# Fitting a minibinder to a multiubiquitin domain-containing protein

A leucine sits in a loop of our target, offering a greasy foothold right beside a lysine. The target is a multiubiquitin domain-containing protein from Propionibacteriales, and the binder is a 74-residue minibinder. Every structure and binding outcome here is a computed estimate, not a measurement.

Target sequence: MITATTETQKGPKHEVNLDGDVQPWPNPTITVPEIRGLAGWGEDQPVVMVDLKTNDERDLREDEVIDLKPGRGFSKKVKFKRGAK

Starting binder: SKYRVEVRVEGRDVVFWINKEGDDYPPRVVIFEDGEPVAMFRPKLRPSDTVGKTLSDVILAIIRISREWLRERQ

This is the structural model for those sequences.
């Protein structure tokens, strides 16, 4: 009987910035439910992707698969406050 | 109107966008190193930091909070 083996664990190749909380992530992509799960946000919390160089926000669709690229962050969508414009 | 503020704090470039018109949501602050964003956070602004304050007052409050934030991570 082969005992459970410790497999060589790939270190996380990516990081996810969740409203300033940076967490490791093993995949080059992430989904909106995964973002919520990492951040501990509510299941219905709208999520935006943020271009950290420009502060541009984009609302994410629930079925989107997002490439993790340098300079991207993710924030809660603030629906009840005035925007920057 | 929206202003982009860039200031050197604790040896890092601190950037944020601010609208003075009684905006009650926290602006996002982004920390740059060598031209690349390396961190971001939302400063916790109280009504006393924004209500009845000039744009300069609010900018200075954000800078102070950013300095504290950076020092906590040294």
């Amino acid at each position: 009987m082969i005992t459970a083996t410790t497999e060589t664990q790939k270190g996380p190749k990516h990081e996810v910035n969740l409203d300033g909380d940076v967490q490791p992530w093993p995949n080059p992509t992430i989904t909106v439910p995964e973002i919520r799960g990492l951040a501990g946000w509510g299941e219905d919390q709208p999520v935006v992707m943020v271009d950290l160089k420009t502060n541009d926000e984009r609302d994410l669709r629930e079925d989107e698969v997002i490439d993790l690229k340098p300079g991207r962050g993710f924030s809660k969508k603030v629906k009840f406050k005035r925007g920057a414009k | 109107s929206k202003y982009r503020v860039e200031v050197r704090v604790e040896g890092r470039d601190v950037v944020f966008w601010i609208n003075k018109e009684g905006d009650d949501y926290p602006p996002r602050v982004v920390i740059f190193e060598d031209g690349e964003p390396v961190a971001m956070f939302r400063p916790k602004l109280r009504p006393s930091d924004t209500v009845g304050k000039t744009l300069s007052d609010v900018i200075l409050a954000i800078i102070r909070i950013s300095r504290e934030w950076l020092r906590e991570r040294q």

That leucine is the target's Leu52, met by the binder's Val30, Pro37 and Met40. Nearby, binder Arg28 and Glu36 form salt bridges with target Glu57 and Lys53, respectively. Each variant is compared with the baseline, the best design so far.

## 1. M40H

Would M40H make a poorer binder? Yes, a poorer one is predicted. On the binder's fourth strand, Met40 rests against target Asn17, Asp19 and Leu52. Histidine yields no reliable placement, perhaps because a polar ring cannot mimic a flexible, greasy chain.

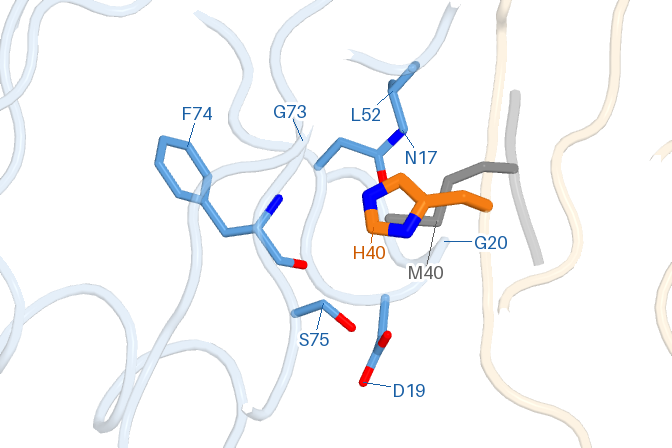
M40H near target Asn17, Asp19 and Leu52, with the old side chain gray, the new one orange and target residues blue. Here and below, any dashes link polar atoms that lie close in one sampled model; the text goes by what most predictions agree on, which may be fewer bonds.

## 2. V30F

Is V30F stronger, weaker or no different? Weaker, by prediction. Val30, on the binder's third strand, touches target Leu52. Phenylalanine leaves the docking uncertain, suggesting limited room here.

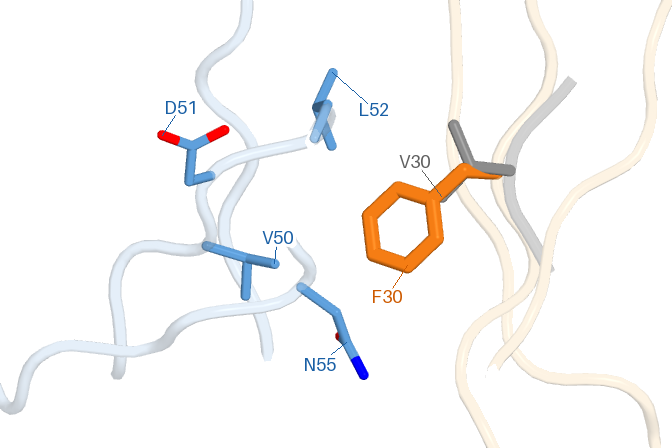
V30F beside target Val50 and Leu52.

## 3. N19S/D23S/Y25S/R42Y

Does N19S/D23S/Y25S/R42Y enhance binding? No, predicted binding diminishes. Binder Tyr25 and, faintly, Asp23 meet target Arg82, while binder Arg42 pairs with target Asp19. Tyrosine cannot keep that salt bridge, but no single swap can be blamed for the uncertain complex.

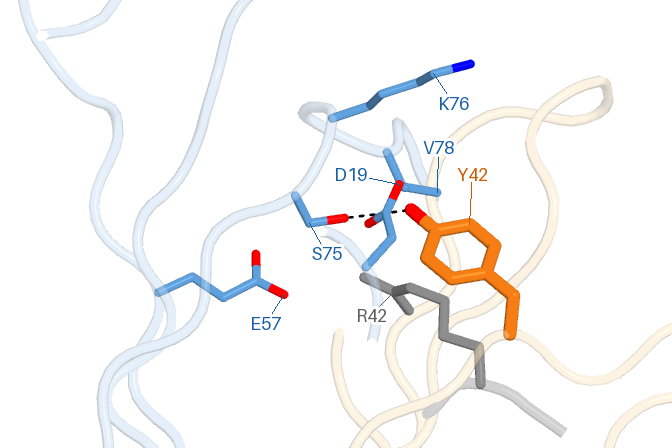
R42Y near target Asp19 and Glu57.

## 4. W17F

Is W17F a favourable change? No, it is computed to be unfavourable. Trp17, on the binder's second strand, covers target Lys53, Thr54 and Asn55. The variant has no dependable pose, so this baseline may rely on the larger ring.

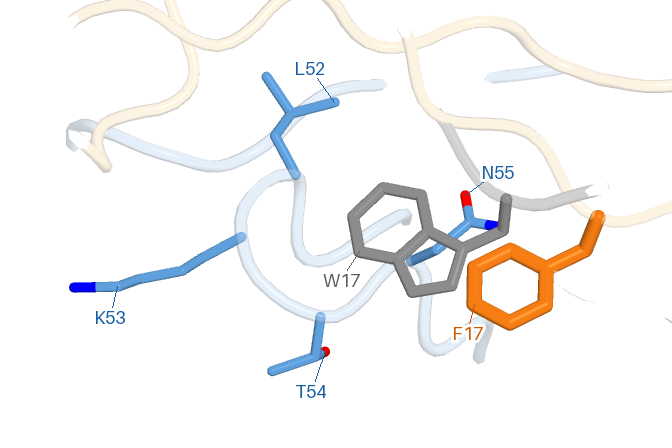
W17F beside target Lys53, Thr54 and Asn55.

## 5. N19F/Y25F/R28E/E36Q

Before we order N19F/Y25F/R28E/E36Q, does it hurt? Yes, modelled binding suffers. Binder Arg28 hydrogen-bonds to target Asn55 and Ser75 and pairs with Glu57, which glutamate would likely repel. E36Q also removes the charge facing target Lys53. Either could contribute to the unresolved docking.

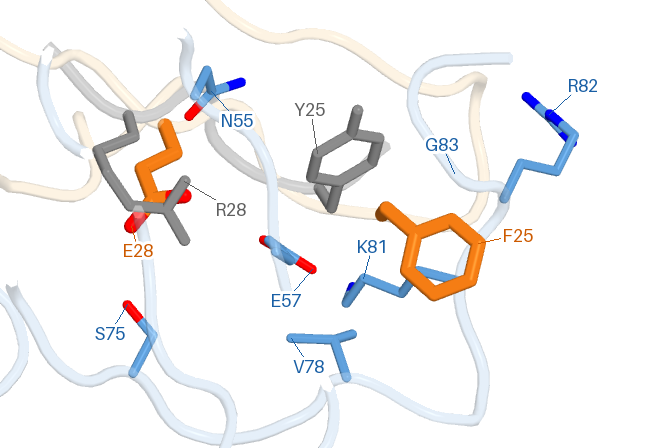
R28E and Y25F near target Glu57 and Arg82, with the variant laid onto the earlier pose.

## 6. P37S

What does P37S do to affinity? Predicted affinity decreases. The binder's Pro37 nestles against target Leu52 and Lys53. Serine lacks its rigid, nonpolar ring, which may explain why no clear pose emerges.

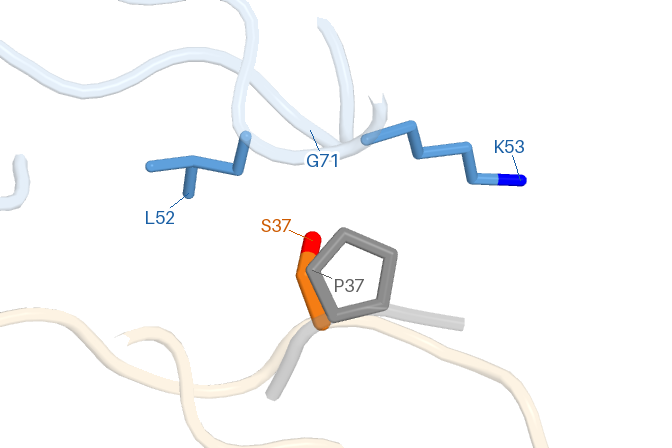
P37S beside target Leu52 and Lys53.

## 7. P26L

Suppose we make P26L: is the binder poorer? No, it is predicted to be far better. Pro26, on the binder's third strand, has no steady target contact, whereas leucine reaches target Val78 and Phe80. Binder Glu21 and Asp24 also meet Phe80, and Arg42 switches its salt bridge from target Asp19 to Glu57.

Covering this hydrophobic patch plausibly drives the gain, and removing a proline may also help the strand. P26L becomes the baseline.

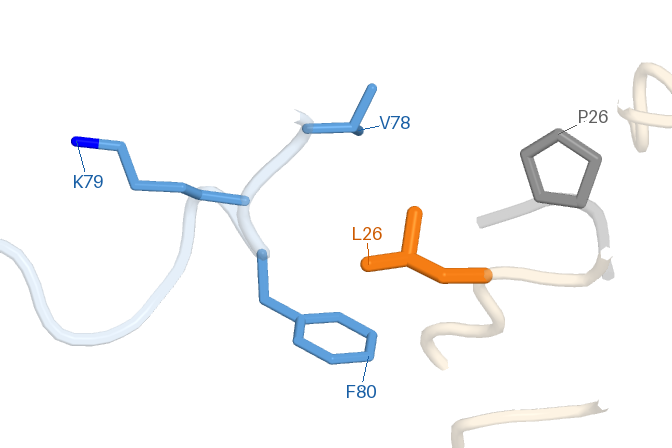
P26L beside target Val78, Lys79 and Phe80.

## 8. A39N

Which bin takes A39N: stronger, weaker or unchanged? Unchanged, as modelled. Binder Ala39 grazes target Asn17, and asparagine hydrogen-bonds to it. The bond may merely replace one with water. Alanine stays.

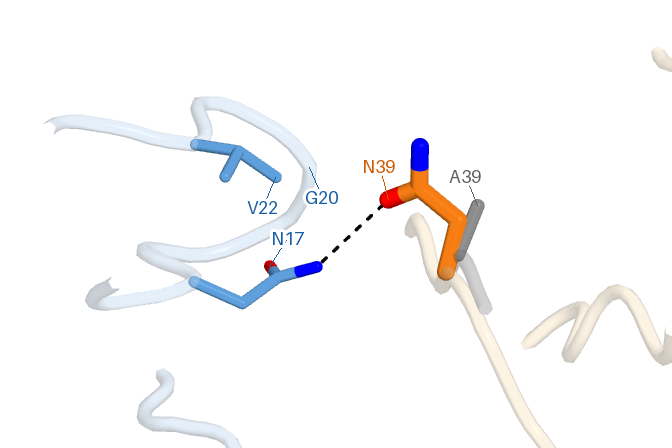
A39N near target Asn17 and Val22.

## 9. M40E

Is binding enhanced by M40E? No, it is predicted to fall sharply. In this baseline, binder Met40 touches target Asn17, Asp19, Leu52 and Gly73, with a backbone hydrogen bond to Gly20. Glutamate keeps contact with Gly20 and Leu52 but loses the rest. A negative charge near Asp19 is probably costly.

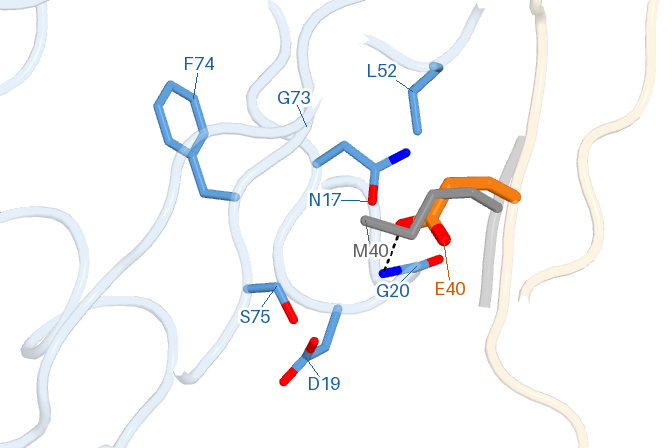
M40E among target Asp19, Gly20, Leu52 and Gly73.

## 10. E21L/L26F/F32W/R42K

Would you call E21L/L26F/F32W/R42K favourable? No, the prediction is unfavourable. Binder Leu21 and Trp32 keep their positions' contacts, but Phe26 loses hold of target Val78 and Phe80, and Lys42 drops the bridge to target Glu57. Both losses are plausible culprits.

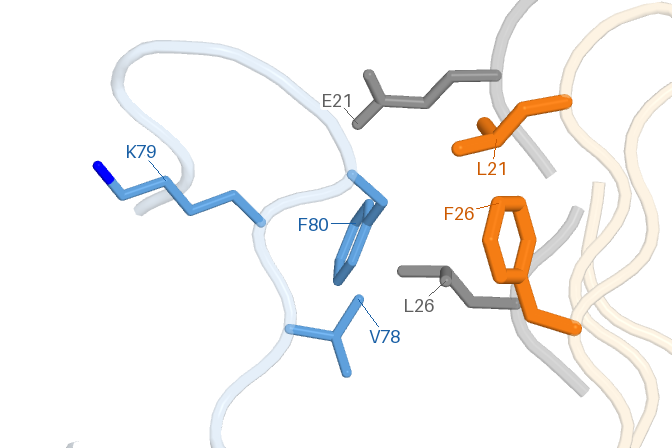
E21L and L26F near target Val78 and Phe80.

## 11. W17L

Does W17L hurt binding? Yes, badly, according to the prediction. Binder Trp17 now spans target Thr54 and Asn55, while leucine reaches only Asn55. A flat aromatic face seems to suit this surface better.

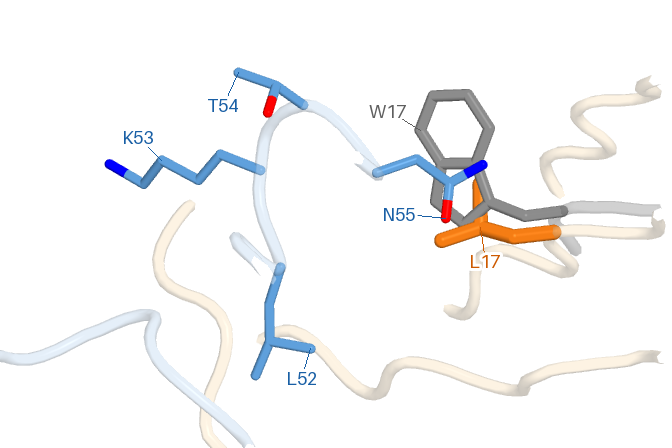
W17L beside target Thr54 and Asn55.

## 12. D24N

How does D24N affect affinity? There is no discernible predicted effect. Either side chain on this third-strand binder position touches target Phe80, so the charge appears dispensable. Aspartate stays.

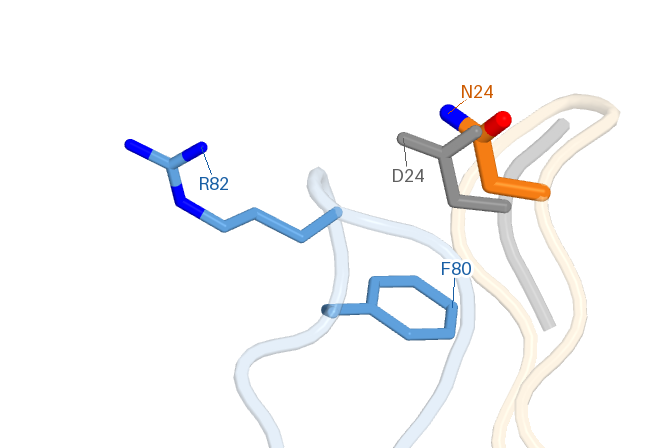
D24N near target Phe80 and Arg82.

## 13. P37E

With P37E present, would the binder be poorer? Yes, far poorer in the model. Replacing the binder ring that meets target Leu52 and Lys53 again leaves no trustworthy pose. As with serine, a polar side chain seems a poor substitute, even with a lysine nearby.

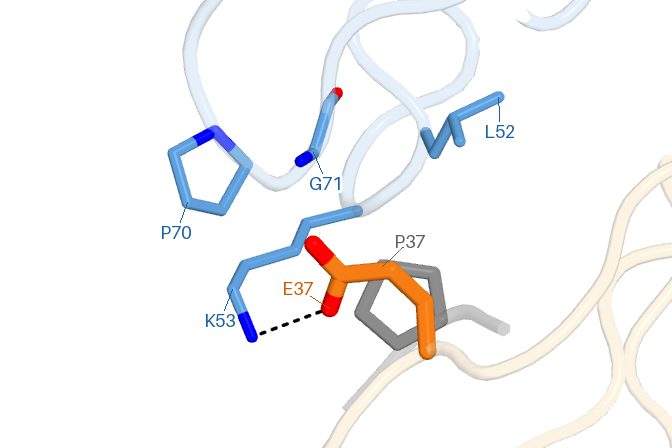
P37E beside target Leu52 and Lys53.

## 14. W17G/N19E/E21D/L26A

Stronger, weaker or no change for W17G/N19E/E21D/L26A? Much weaker, the prediction says, with no settled docking. The binder loses both the ring over target Thr54 and Asn55 and the leucine on Val78 and Phe80. Its Asn19 and Glu21 also border Phe80, so the causes are entangled.

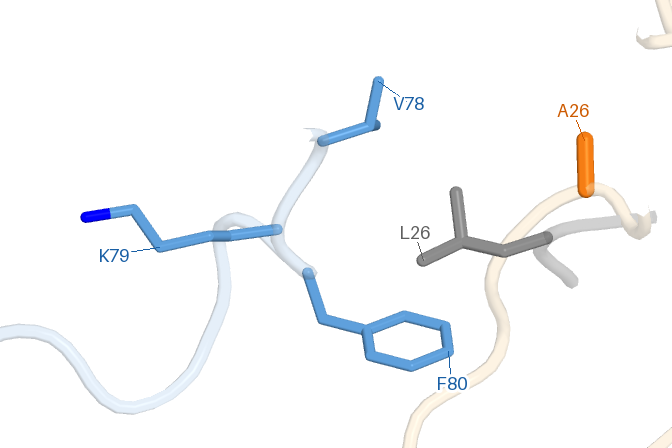
L26A near target Val78 and Phe80, with the variant laid onto the earlier pose.

## 15. W17S/K20M/D24V/W69M

Does W17S/K20M/D24V/W69M strengthen binding? No, computed binding drops steeply. The pose shifts, and binder Ser17, Asn19 and Arg28 hydrogen-bond with target Asn55. Meanwhile, binder positions 21, 24 and 26 leave target Phe80, and Arg28 releases target Ser75. The new polar contacts apparently cannot repay those losses.

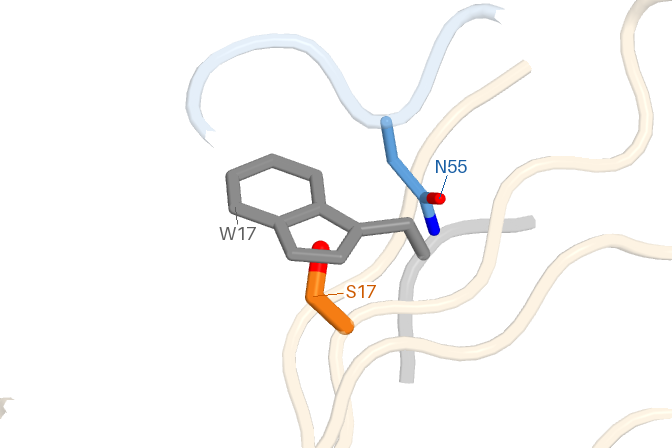
W17S beside target Asn55, with the old binder laid onto the new pose.

## 16. E21N

Might E21N be a favourable swap? Yes, it is predicted to help. On the binder's second strand, both glutamate and asparagine touch target Phe80, but the shorter, neutral residue may let its neighbours settle. Binder Asp24 gains a hydrogen bond to the target's Lys81 backbone, Leu26 adds target Lys79, and Met40 trades target Asn17 for Leu18. E21N joins the baseline.

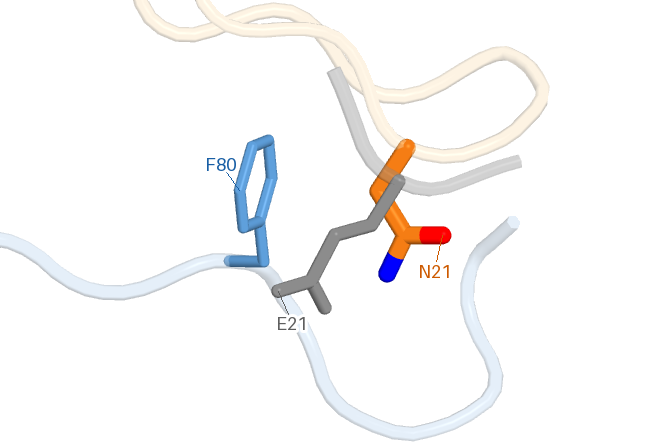
E21N beside target Phe80.

## 17. Y25G/L26A/F32M/F41H

Would ordering Y25G/L26A/F32M/F41H cost us binding? Yes, the expected loss is large, and the pose is uncertain. Binder Leu26 covers target Val78, Lys79 and Phe80, while the replaced aromatics only brush the target. Shrinking Leu26 is a natural suspect, though the other swaps could unsettle the binder's sheet.

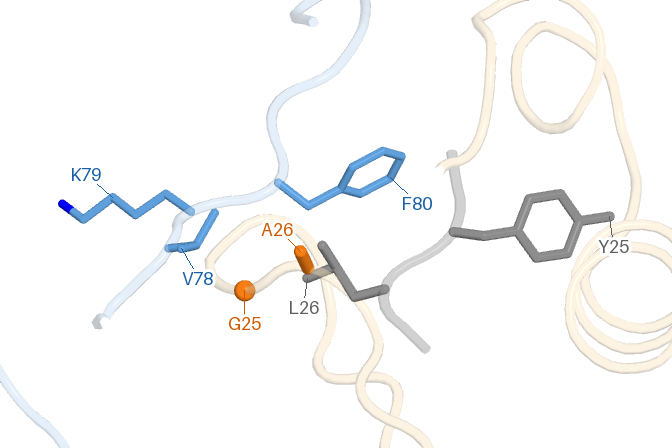
L26A and Y25G near target Val78, Lys79 and Phe80.

## 18. W17F/N19D/D24E/L26I

What happens to affinity with W17F/N19D/D24E/L26I? Predicted affinity increases. Binder Phe17 adds target Lys53 to Thr54 and Asn55, while Asp19, Glu24 and Ile26 preserve the contacts around target Phe80. Binder Phe32 also meets target Lys53, and Arg42 hydrogen-bonds to target Ser75.

W17F alone fared worse in the starting design, so its effect may depend on context, or its companions may offset it. None earns individual credit, and all four enter the baseline.

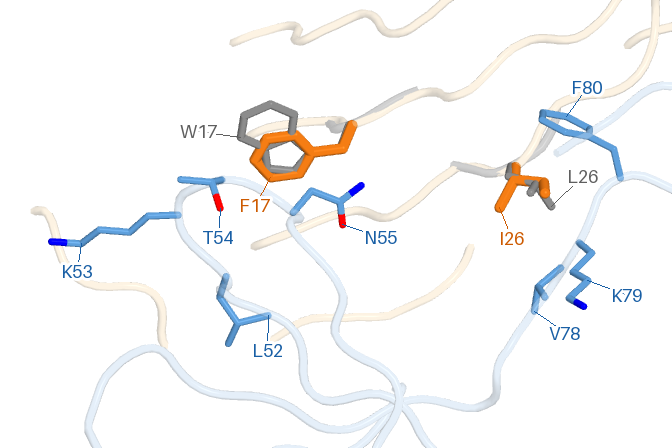
W17F and L26I near target Lys53, Thr54, Asn55, Val78 and Phe80.

## 19. A39M

Would A39M leave a poorer binder? No, it is modelled as about as good. Methionine on the binder's fourth strand only skims target Asn17 and Val22, adding little to alanine's faint contact. Alanine stays.

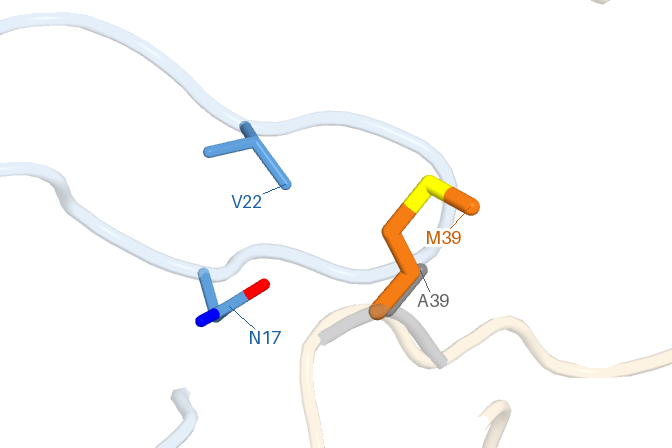
A39M near target Asn17 and Val22.

## What this target wants

The best design is variant 18, carrying W17F/N19D/E21N/D24E/P26I relative to the start. It is predicted to bind far better, with a confidently modelled interface.

Final binder: SKYRVEVRVEGRDVVFFIDKNGDEYIPRVVIFEDGEPVAMFRPKLRPSDTVGKTLSDVILAIIRISREWLRERQ

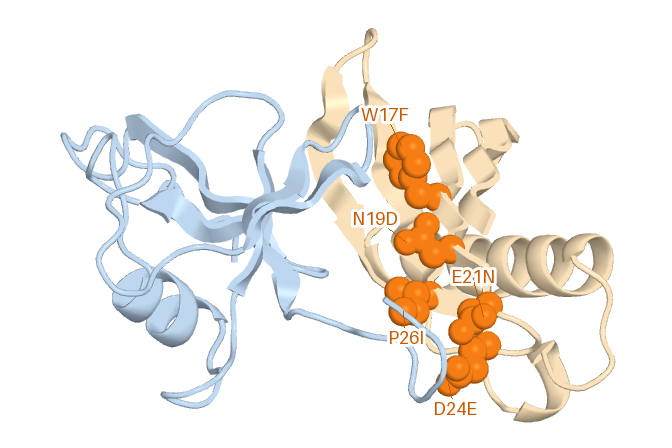
The final complex, with the target pale blue, the binder pale orange and side chains that differ from the start as orange spheres.

The predictions favor leucine or isoleucine at binder position 26, covering target Val78, Lys79 and Phe80, with polar residues at 19, 21 and 24 around Phe80. Asparagine is preferred to glutamate at 21. Target Leu52 suits the binder's compact Val30 and Pro37 and flexible Met40, while target Thr54 and Asn55 call for an aromatic ring at binder position 17.

The favored designs also keep binder Arg28 and Arg42 facing target Glu57 and Ser75, and binder Glu36 facing target Lys53, though these were changed only in combinations. Position 39 appears tolerant.

The predictions argue against polar replacements at binder positions 37 and 40, a bulky ring at 30 and non-aromatic residues at 17. Combinations placing alanine or phenylalanine at 26 also fare worse.